# Substitutions in a minibinder against a hemerythrin-like protein

An isoleucine, set among histidines and acidic side chains, marks the binding site on the target, a hemerythrin-like domain-containing protein from Agaricomycetes.

Target sequence: MQNRGDSNARTAQAEATRNNAGGSLPPLTDHEERQYNQFARKMTHFHTYLQREYETAYELADGSFSKRGMSLIAYLDSVDEFRTHLTTHHDIEEVHIFPVLGKRMPEFRPNERHKTSHKLIHDGLDQLEAIVQKFRDTPSTYKPEVMRNTLDSFRDVLYHHLAEEVRDLSAENMRKYWTISELSKIPF

Starting 64-residue minibinder: MSREEAYKKQYRRAMSFLDDNDDDDDDDDDDDDEEALERLAEELEEATGLSRSVVEYIIYFWLN

This is the structural model for those sequences.
């Protein structure tokens, strides 16, 4: 049956405008939404890069790195490079980005949930470092299942944390704390 | 100075270095973009003491 969404959408838009005078926020224009979403887009870009590195480390763990012309040692070097990149990403956030955001946004302050996620991810990265070093020292001990189990041990915490950051940087959330002119204060 | 504070200082030095070199990007040598990035990484490594993998991620972050 026919959809009356056009009429309902116009009526709802008019009511939203009046409700703004009564205390609700107006809809963002497309331009304003793009400006407010810039940080979520940038963070998504970095997270996609890191998630691709994680997934490549996982995929190649079964020995298929050799099909790409990589030795075991070269594969292990690439896994350690992923570990370093993720650690550095978190360091940049904690030193450079979160202190600015956290002045206004509780989501980016050190709290029990956020601190717990970082600790669990770092514990997993420490285990990864140790396993990589063991396999580097004694390559004959390499076992794909040990590598994959180590990667699996922190995957859910990592992916949930990365998604949570992007959600907290959404236009819907950023507009609660910042005006458009204030976005230039955010250092990425 | 704690280890965390020392790392934080090294990171800030890295970002200051990158901001200063941003003004020099107008020297256009299209054949040497990869060479320029390699030189930047070497300079940043020396200036900060950070490993190459760390420096490369910092540069990646700064460029994006």
């Amino acid at each position: 049956m026919q959809n009356r969404g056009d009429s309902n959408a116009r009526t709802a838009q008019a009511e939203a405008t009046r409700n703004n005078a009564g205390g609700s926020l107006p809809p963002l224009t497309d331009h304003e939404e793009r400006q407010y979403n810039q940080f979520a887009r940038k963070m998504t870009h970095f997270h996609t890069y890191l998630q691709r590195e994680y997934e490549t480390a996982y995929e190649l763990a079964d020995g298929s790195f050799s099909k790409r012309g990589m030795s075991l040692i070269a594969y292990l070097d690439s896994v350690d490079e992923f570990r370093t990149h993720l650690t550095t990403h978190h360091d940049i956030e904690e030193v450079h980005i979160f202190p600015v955001l956290g002045k206004r946004m509780p989501e980016f302050r050190p709290n029990e949930r956020h601190k717990t996620s970082h600790k669990l991810i770092h514990d997993g990265l420490d285990q990864l470092e140790a396993i990589v070093q063991k396999f580097r020292d004694t390559p004959s001990t390499y076992k794909p299942e040990v590598m994959r189990n180590t990667l699996d041990s922190f995957r859910d915490v990592l992916y949930h944390h990365l998604a949570e950051e992007v959600r907290d940087l959404s236009a819907e959330n950023m507009r609660k704390y910042w005006t458009i002119s204030e976005l230039s204060k955010i250092p990425f | 100075m704690s280890r965390e504070e020392a790392y934080k200082k090294q990171y800030r030095r890295a970002m200051s270095f990158l901001d200063d070199n941003d003004d020099d990007d107008d020297d256009d040598d299209d054949d040497d973009d990869e060479e320029a990035l390699e030189r930047l990484a070497e300079e940043l490594e020396e200036a900060t003491g950070l490993s190459r993998s760390v420096v490369e991620y910092i540069i990646y972050f700064w460029l994006n």

That isoleucine is the target's Ile92, and the binder meets it with helices 1 and 3. All structures and binding outcomes here come from computation, not measurement. Each variant is built on, and compared with, the best design so far, called the template.

Variant 1. Judged against the starting design, Tyr11 to Val with Ser53 to Ala confers improved predicted binding. In helix 1, Tyr11 lies against the target's Ile92 and His96, whereas valine meets Asp91 and Ile92. In helix 3, Ser53 rests on the target's Thr84, which alanine only grazes. The binder's Lys8, Met15 and Ile58 gain contacts, so smaller side chains may let the helices settle closer. Neither substitution can be credited alone, and both enter the template.

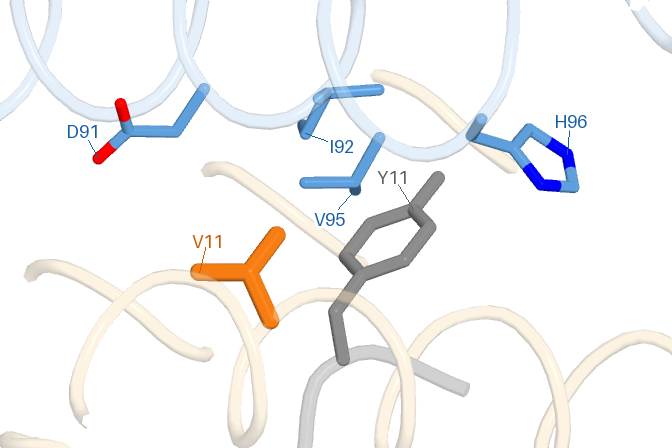
Tyr11 to Val, with the old side chain gray, the new one orange, and target residues Asp91, Ile92, Val95 and His96 blue. Only one of the repeated predictions is pictured each time, with dashes for its possible hydrogen bonds; only those that persist from model to model count as bonds in the text.

Variant 2. The computed verdict on Asp29 to Leu with Ser51 to Asn is greatly reduced binding. Both are loop positions without lasting target contact, yet the variant cannot be placed reliably on the target. The contacts do not explain this.

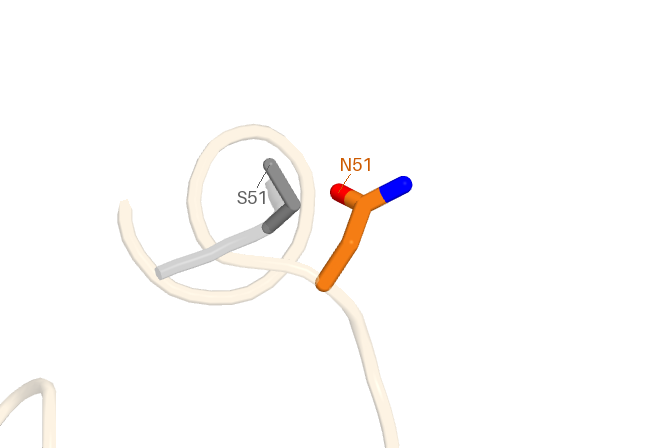
Ser51 to Asn, overlaid on the template's pose, with no target residue near enough to draw.

Variant 3. Ser51 to Asn alone is expected to leave the binder holding the target about as tightly. The asparagine just brushes the target's Thr84 and is not kept. This suggests that the previous loss comes from the binder's Leu29, alone or in combination.

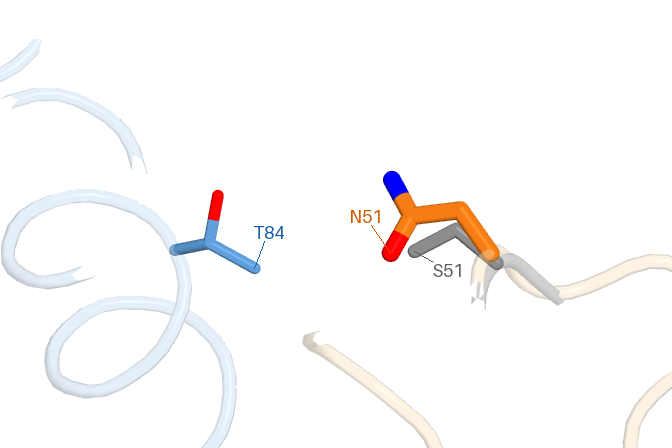
Ser51 to Asn beside the target's Thr84.

Variant 4. Compared with the template, Ile58 to Ala with Tyr60 to Trp confers sharply diminished predicted binding. In helix 3, Ile58 covers the target's Thr88 and Ile92, while Tyr60 hydrogen-bonds to the target's His45 and leans on Phe46 and Tyr49. No dependable binding arrangement emerges for the variant. Lost hydrophobic packing, the bulkier ring or both could be responsible.

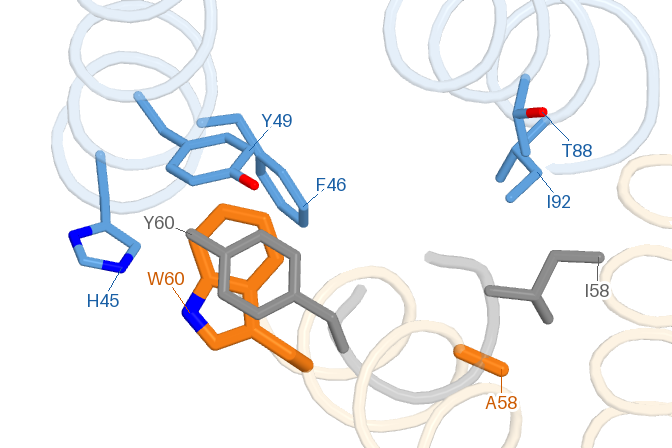
Ile58 to Ala and Tyr60 to Trp with the target's His45, Phe46, Tyr49, Thr88 and Ile92.

Variant 5. For Tyr57 to Phe with Phe61 to Leu, the modelled verdict is much weaker binding. Tyr57, in helix 3, nestles among the target's Tyr49, His85, Thr88 and Ile92 and hydrogen-bonds to His89. A turn later, Phe61 meets a hydrophobic cluster of the target's Phe46, Ile92, Ile97 and Phe188. The variant, whose placement is uncertain, gives up both a hydroxyl and an aromatic ring, and either loss might matter.

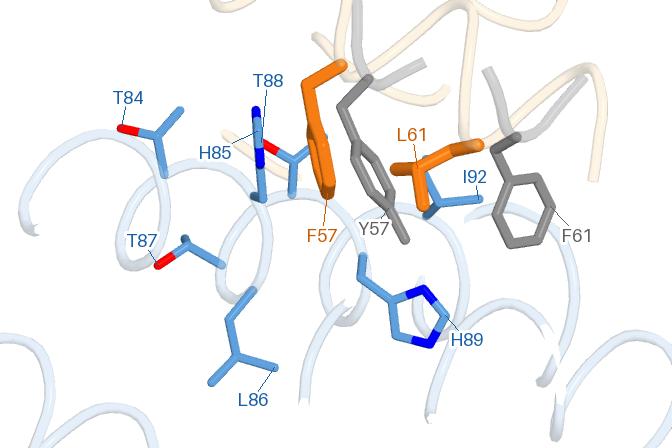
Tyr57 to Phe and Phe61 to Leu, overlaid on the template's pose, near the target's His85, Thr88, His89 and Ile92.

Variant 6. Val11 to Asp is predicted to leave the binder attached far less tightly. Valine sits against the target's Asp91 and Ile92, and with aspartate no convincing complex forms. A likely reason is that the carboxylate would be partly buried against a hydrophobic side chain, next to another negative charge.

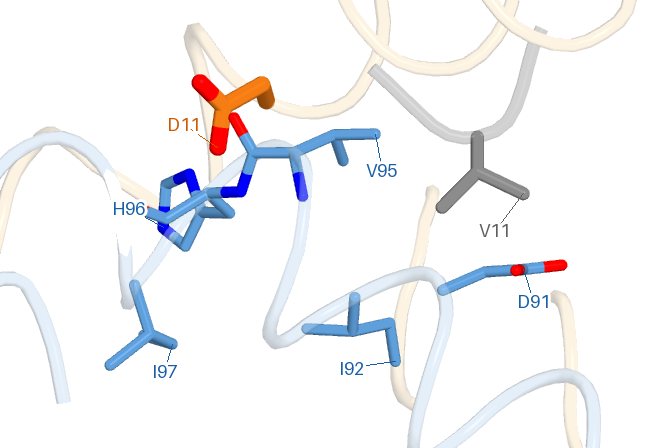
Val11 to Asp, overlaid on the template's pose, near the target's Asp91, Ile92 and Val95.

Variant 7. Set against the template, Ser16 to Arg with Tyr60 to Asp confers essentially no change in predicted binding. Position 16, in helix 1, makes no consistent contact either way. Asp60 still touches the target's Phe46 but loses His45 and Tyr49. New contacts elsewhere may compensate, including a salt bridge from the binder's Arg3 to the target's Glu129. Neither substitution is kept.

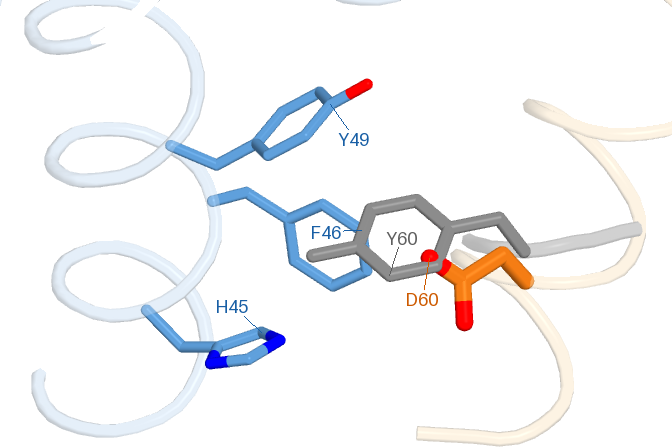
Tyr60 to Asp with the target's His45, Phe46 and Tyr49.

Variant 8. The computed verdict on Ala53 to Thr with Tyr60 to Ser is roughly unchanged binding. Threonine rests on the target's Thr84, which alanine only skims, while serine retains just a light touch on the target's Phe46. The ring at binder position 60 again appears dispensable, and the template stays.

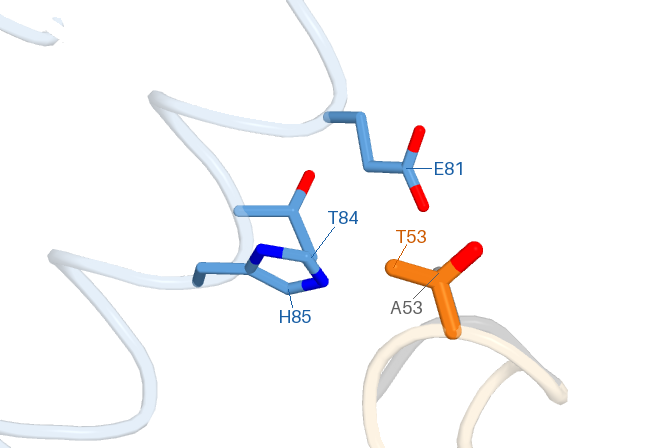
Ala53 to Thr near the target's Glu81, Thr84 and His85.

Variant 9. Met15 to Ala with Asp19 to Asn is expected to leave binding much weaker. In helix 1, Met15 reaches the target's Ile92 and His96, and Asp19 grazes that histidine. Neither replacement keeps a steady contact, and the binder's Val11 loses the target's Asp91. Losing methionine's long hydrophobic side chain is the likelier cause, though it is not tested alone.

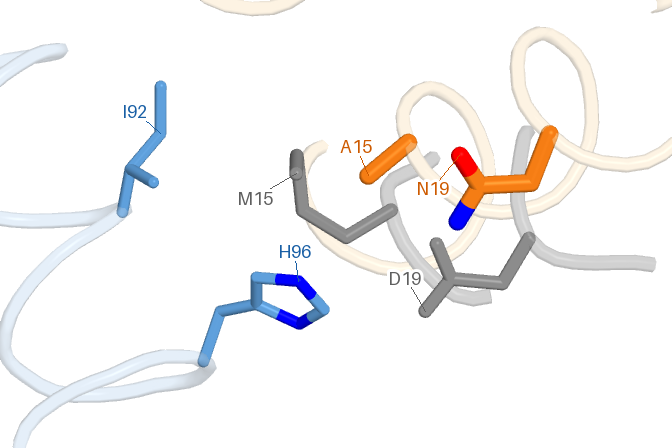
Met15 to Ala and Asp19 to Asn with the target's Ile92 and His96.

Variant 10. Judged against the template, Phe61 to Val confers diminished predicted binding. Valine keeps the target's Phe46 and Ile92 but no longer reaches His89, Ile97 or Phe188. Being hydrophobic is apparently not enough here: the side chain also needs the size to span the cluster.

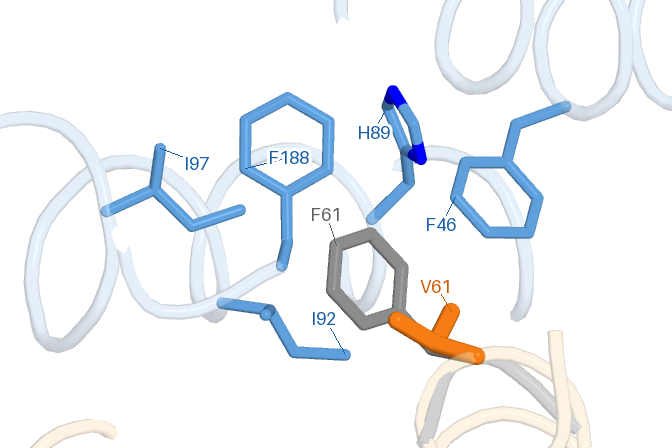
Phe61 to Val among the target's Phe46, His89, Ile92, Ile97 and Phe188.

Variant 11. The modelled verdict on Tyr60 to Pro is severely reduced binding, with no trustworthy placement on the target. Aspartate and serine shed most of tyrosine's contacts without evident cost, so the backbone is the likely problem. Proline lacks the amide hydrogen that helical bonding needs, and it may distort helix 3 between the binder's Tyr57 and Phe61.

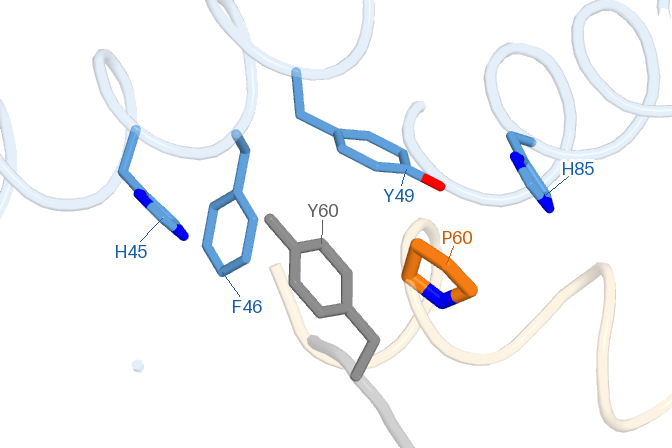
Tyr60 to Pro, overlaid on the template's pose, near the target's His45, Phe46, Tyr49 and His85.

Variant 12. Ala53 to Leu is predicted to leave the binder holding on far less tightly. Alanine lightly touches the target's Thr84 and His85, while the leucine variant has no well-defined position. Serine, alanine and threonine all fit here, which suggests that leucine is too large for the gap.

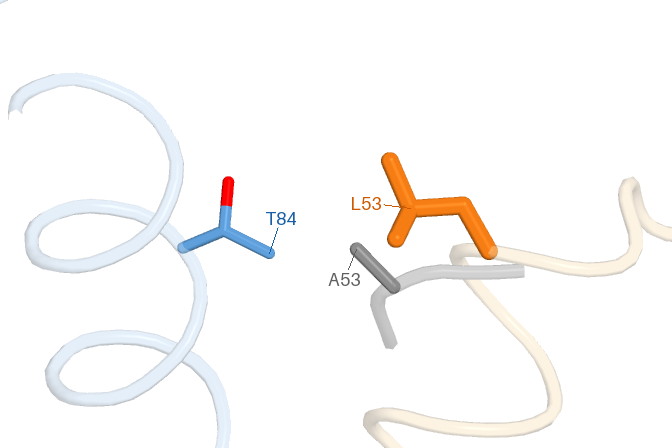
Ala53 to Leu, overlaid on the template's pose, beside the target's Thr84.

Variant 13. Relative to the template, Arg12 to Ala confers no appreciable change in computed binding. Either side chain touches the target's Val95 from helix 1, so arginine's charge and length seem to add little. The substitution is not kept.

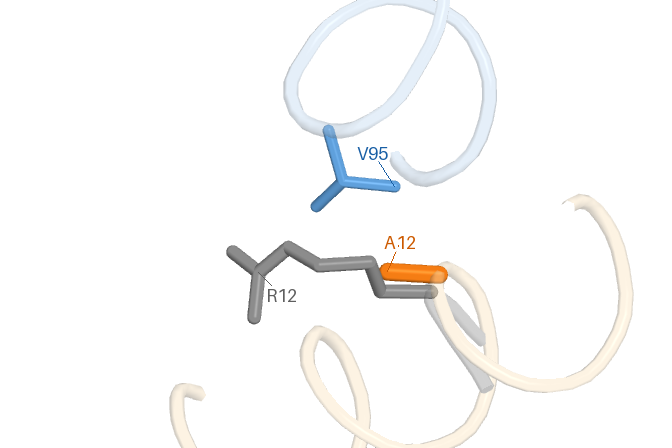
Arg12 to Ala beside the target's Val95.

Variant 14. The predicted verdict on Tyr7 to Arg is improved binding. Tyrosine, in helix 1, hydrogen-bonds to the target's Thr88 and lies against Asp91. Arginine instead runs along the target's Thr87 and Asp91 and forms a salt bridge with the latter, while the binder's Lys8 gains packing against the target's Glu94. Positive charge plausibly suits this acidic patch, and Arg7 joins the template.

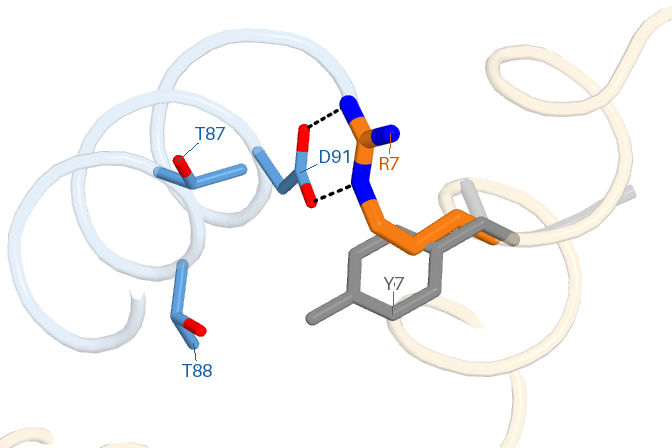
Tyr7 to Arg with the target's Thr87, Thr88 and Asp91.

Variant 15. Lys8 to His with Phe61 to Trp is expected to leave binding about as tight. Histidine trades lysine's salt bridge with the target's Glu94 for hydrogen bonds to Asp91 and Glu94. Tryptophan keeps the hydrophobic cluster and adds the target's His96, so a larger ring seems to fit without clear benefit. Neither is carried forward.

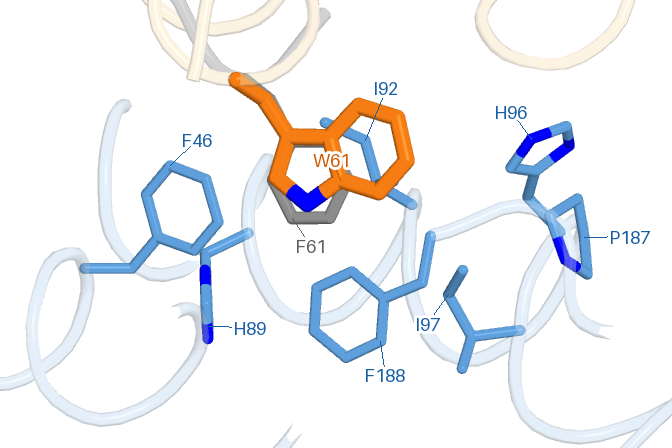
Phe61 to Trp among the target's Phe46, Ile92, His96, Ile97 and Phe188.

Variant 16. Judged against the template, Lys8 to His alone confers about the same predicted binding. Histidine hydrogen-bonds to the target's Glu94 and removes a positive charge from beside the target's Lys115, which now pairs with the binder's Glu4. However, the binder's Met15 loses the target's Ile92. Gains and losses may cancel, and lysine stays.

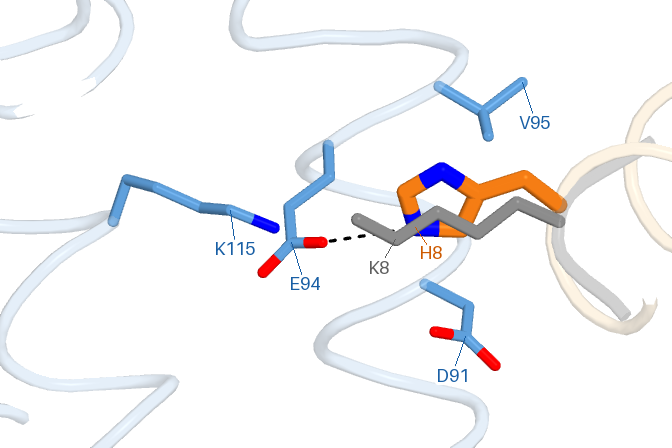
Lys8 to His with the target's Asp91, Glu94, Val95 and Lys115.

The best design overall is variant 14, which carries Tyr7 to Arg, Tyr11 to Val and Ser53 to Ala and is predicted to bind far better than the start, with a confidently modelled interface.

Final sequence: MSREEARKKQVRRAMSFLDDNDDDDDDDDDDDDEEALERLAEELEEATGLSRAVVEYIIYFWLN

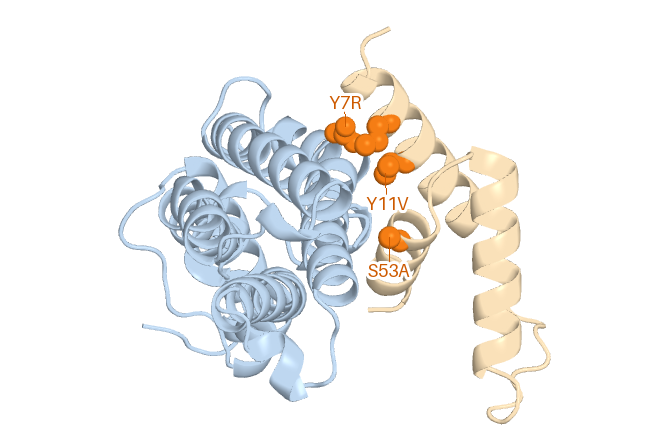
The final complex, with the target pale blue, the binder pale orange and the substituted side chains as orange spheres.

The predictions favor a binder that surrounds the target's Ile92 with hydrophobic side chains: Val11 and Met15 from helix 1, and Tyr57, Ile58 and Phe61 from helix 3. Position 61 does best with a large aromatic ring, while the evidence for positions 15, 57 and 58 comes only from paired substitutions. Facing the target's acidic Asp91 and Glu94, they favor arginine at binder position 7 and accept lysine or histidine at 8. Position 53 should stay small, whereas 12 and 60 are more forgiving. They disfavor a negative charge at 11, leucine at 53, proline at 60, a short side chain at 61 and, less certainly, leucine at loop position 29.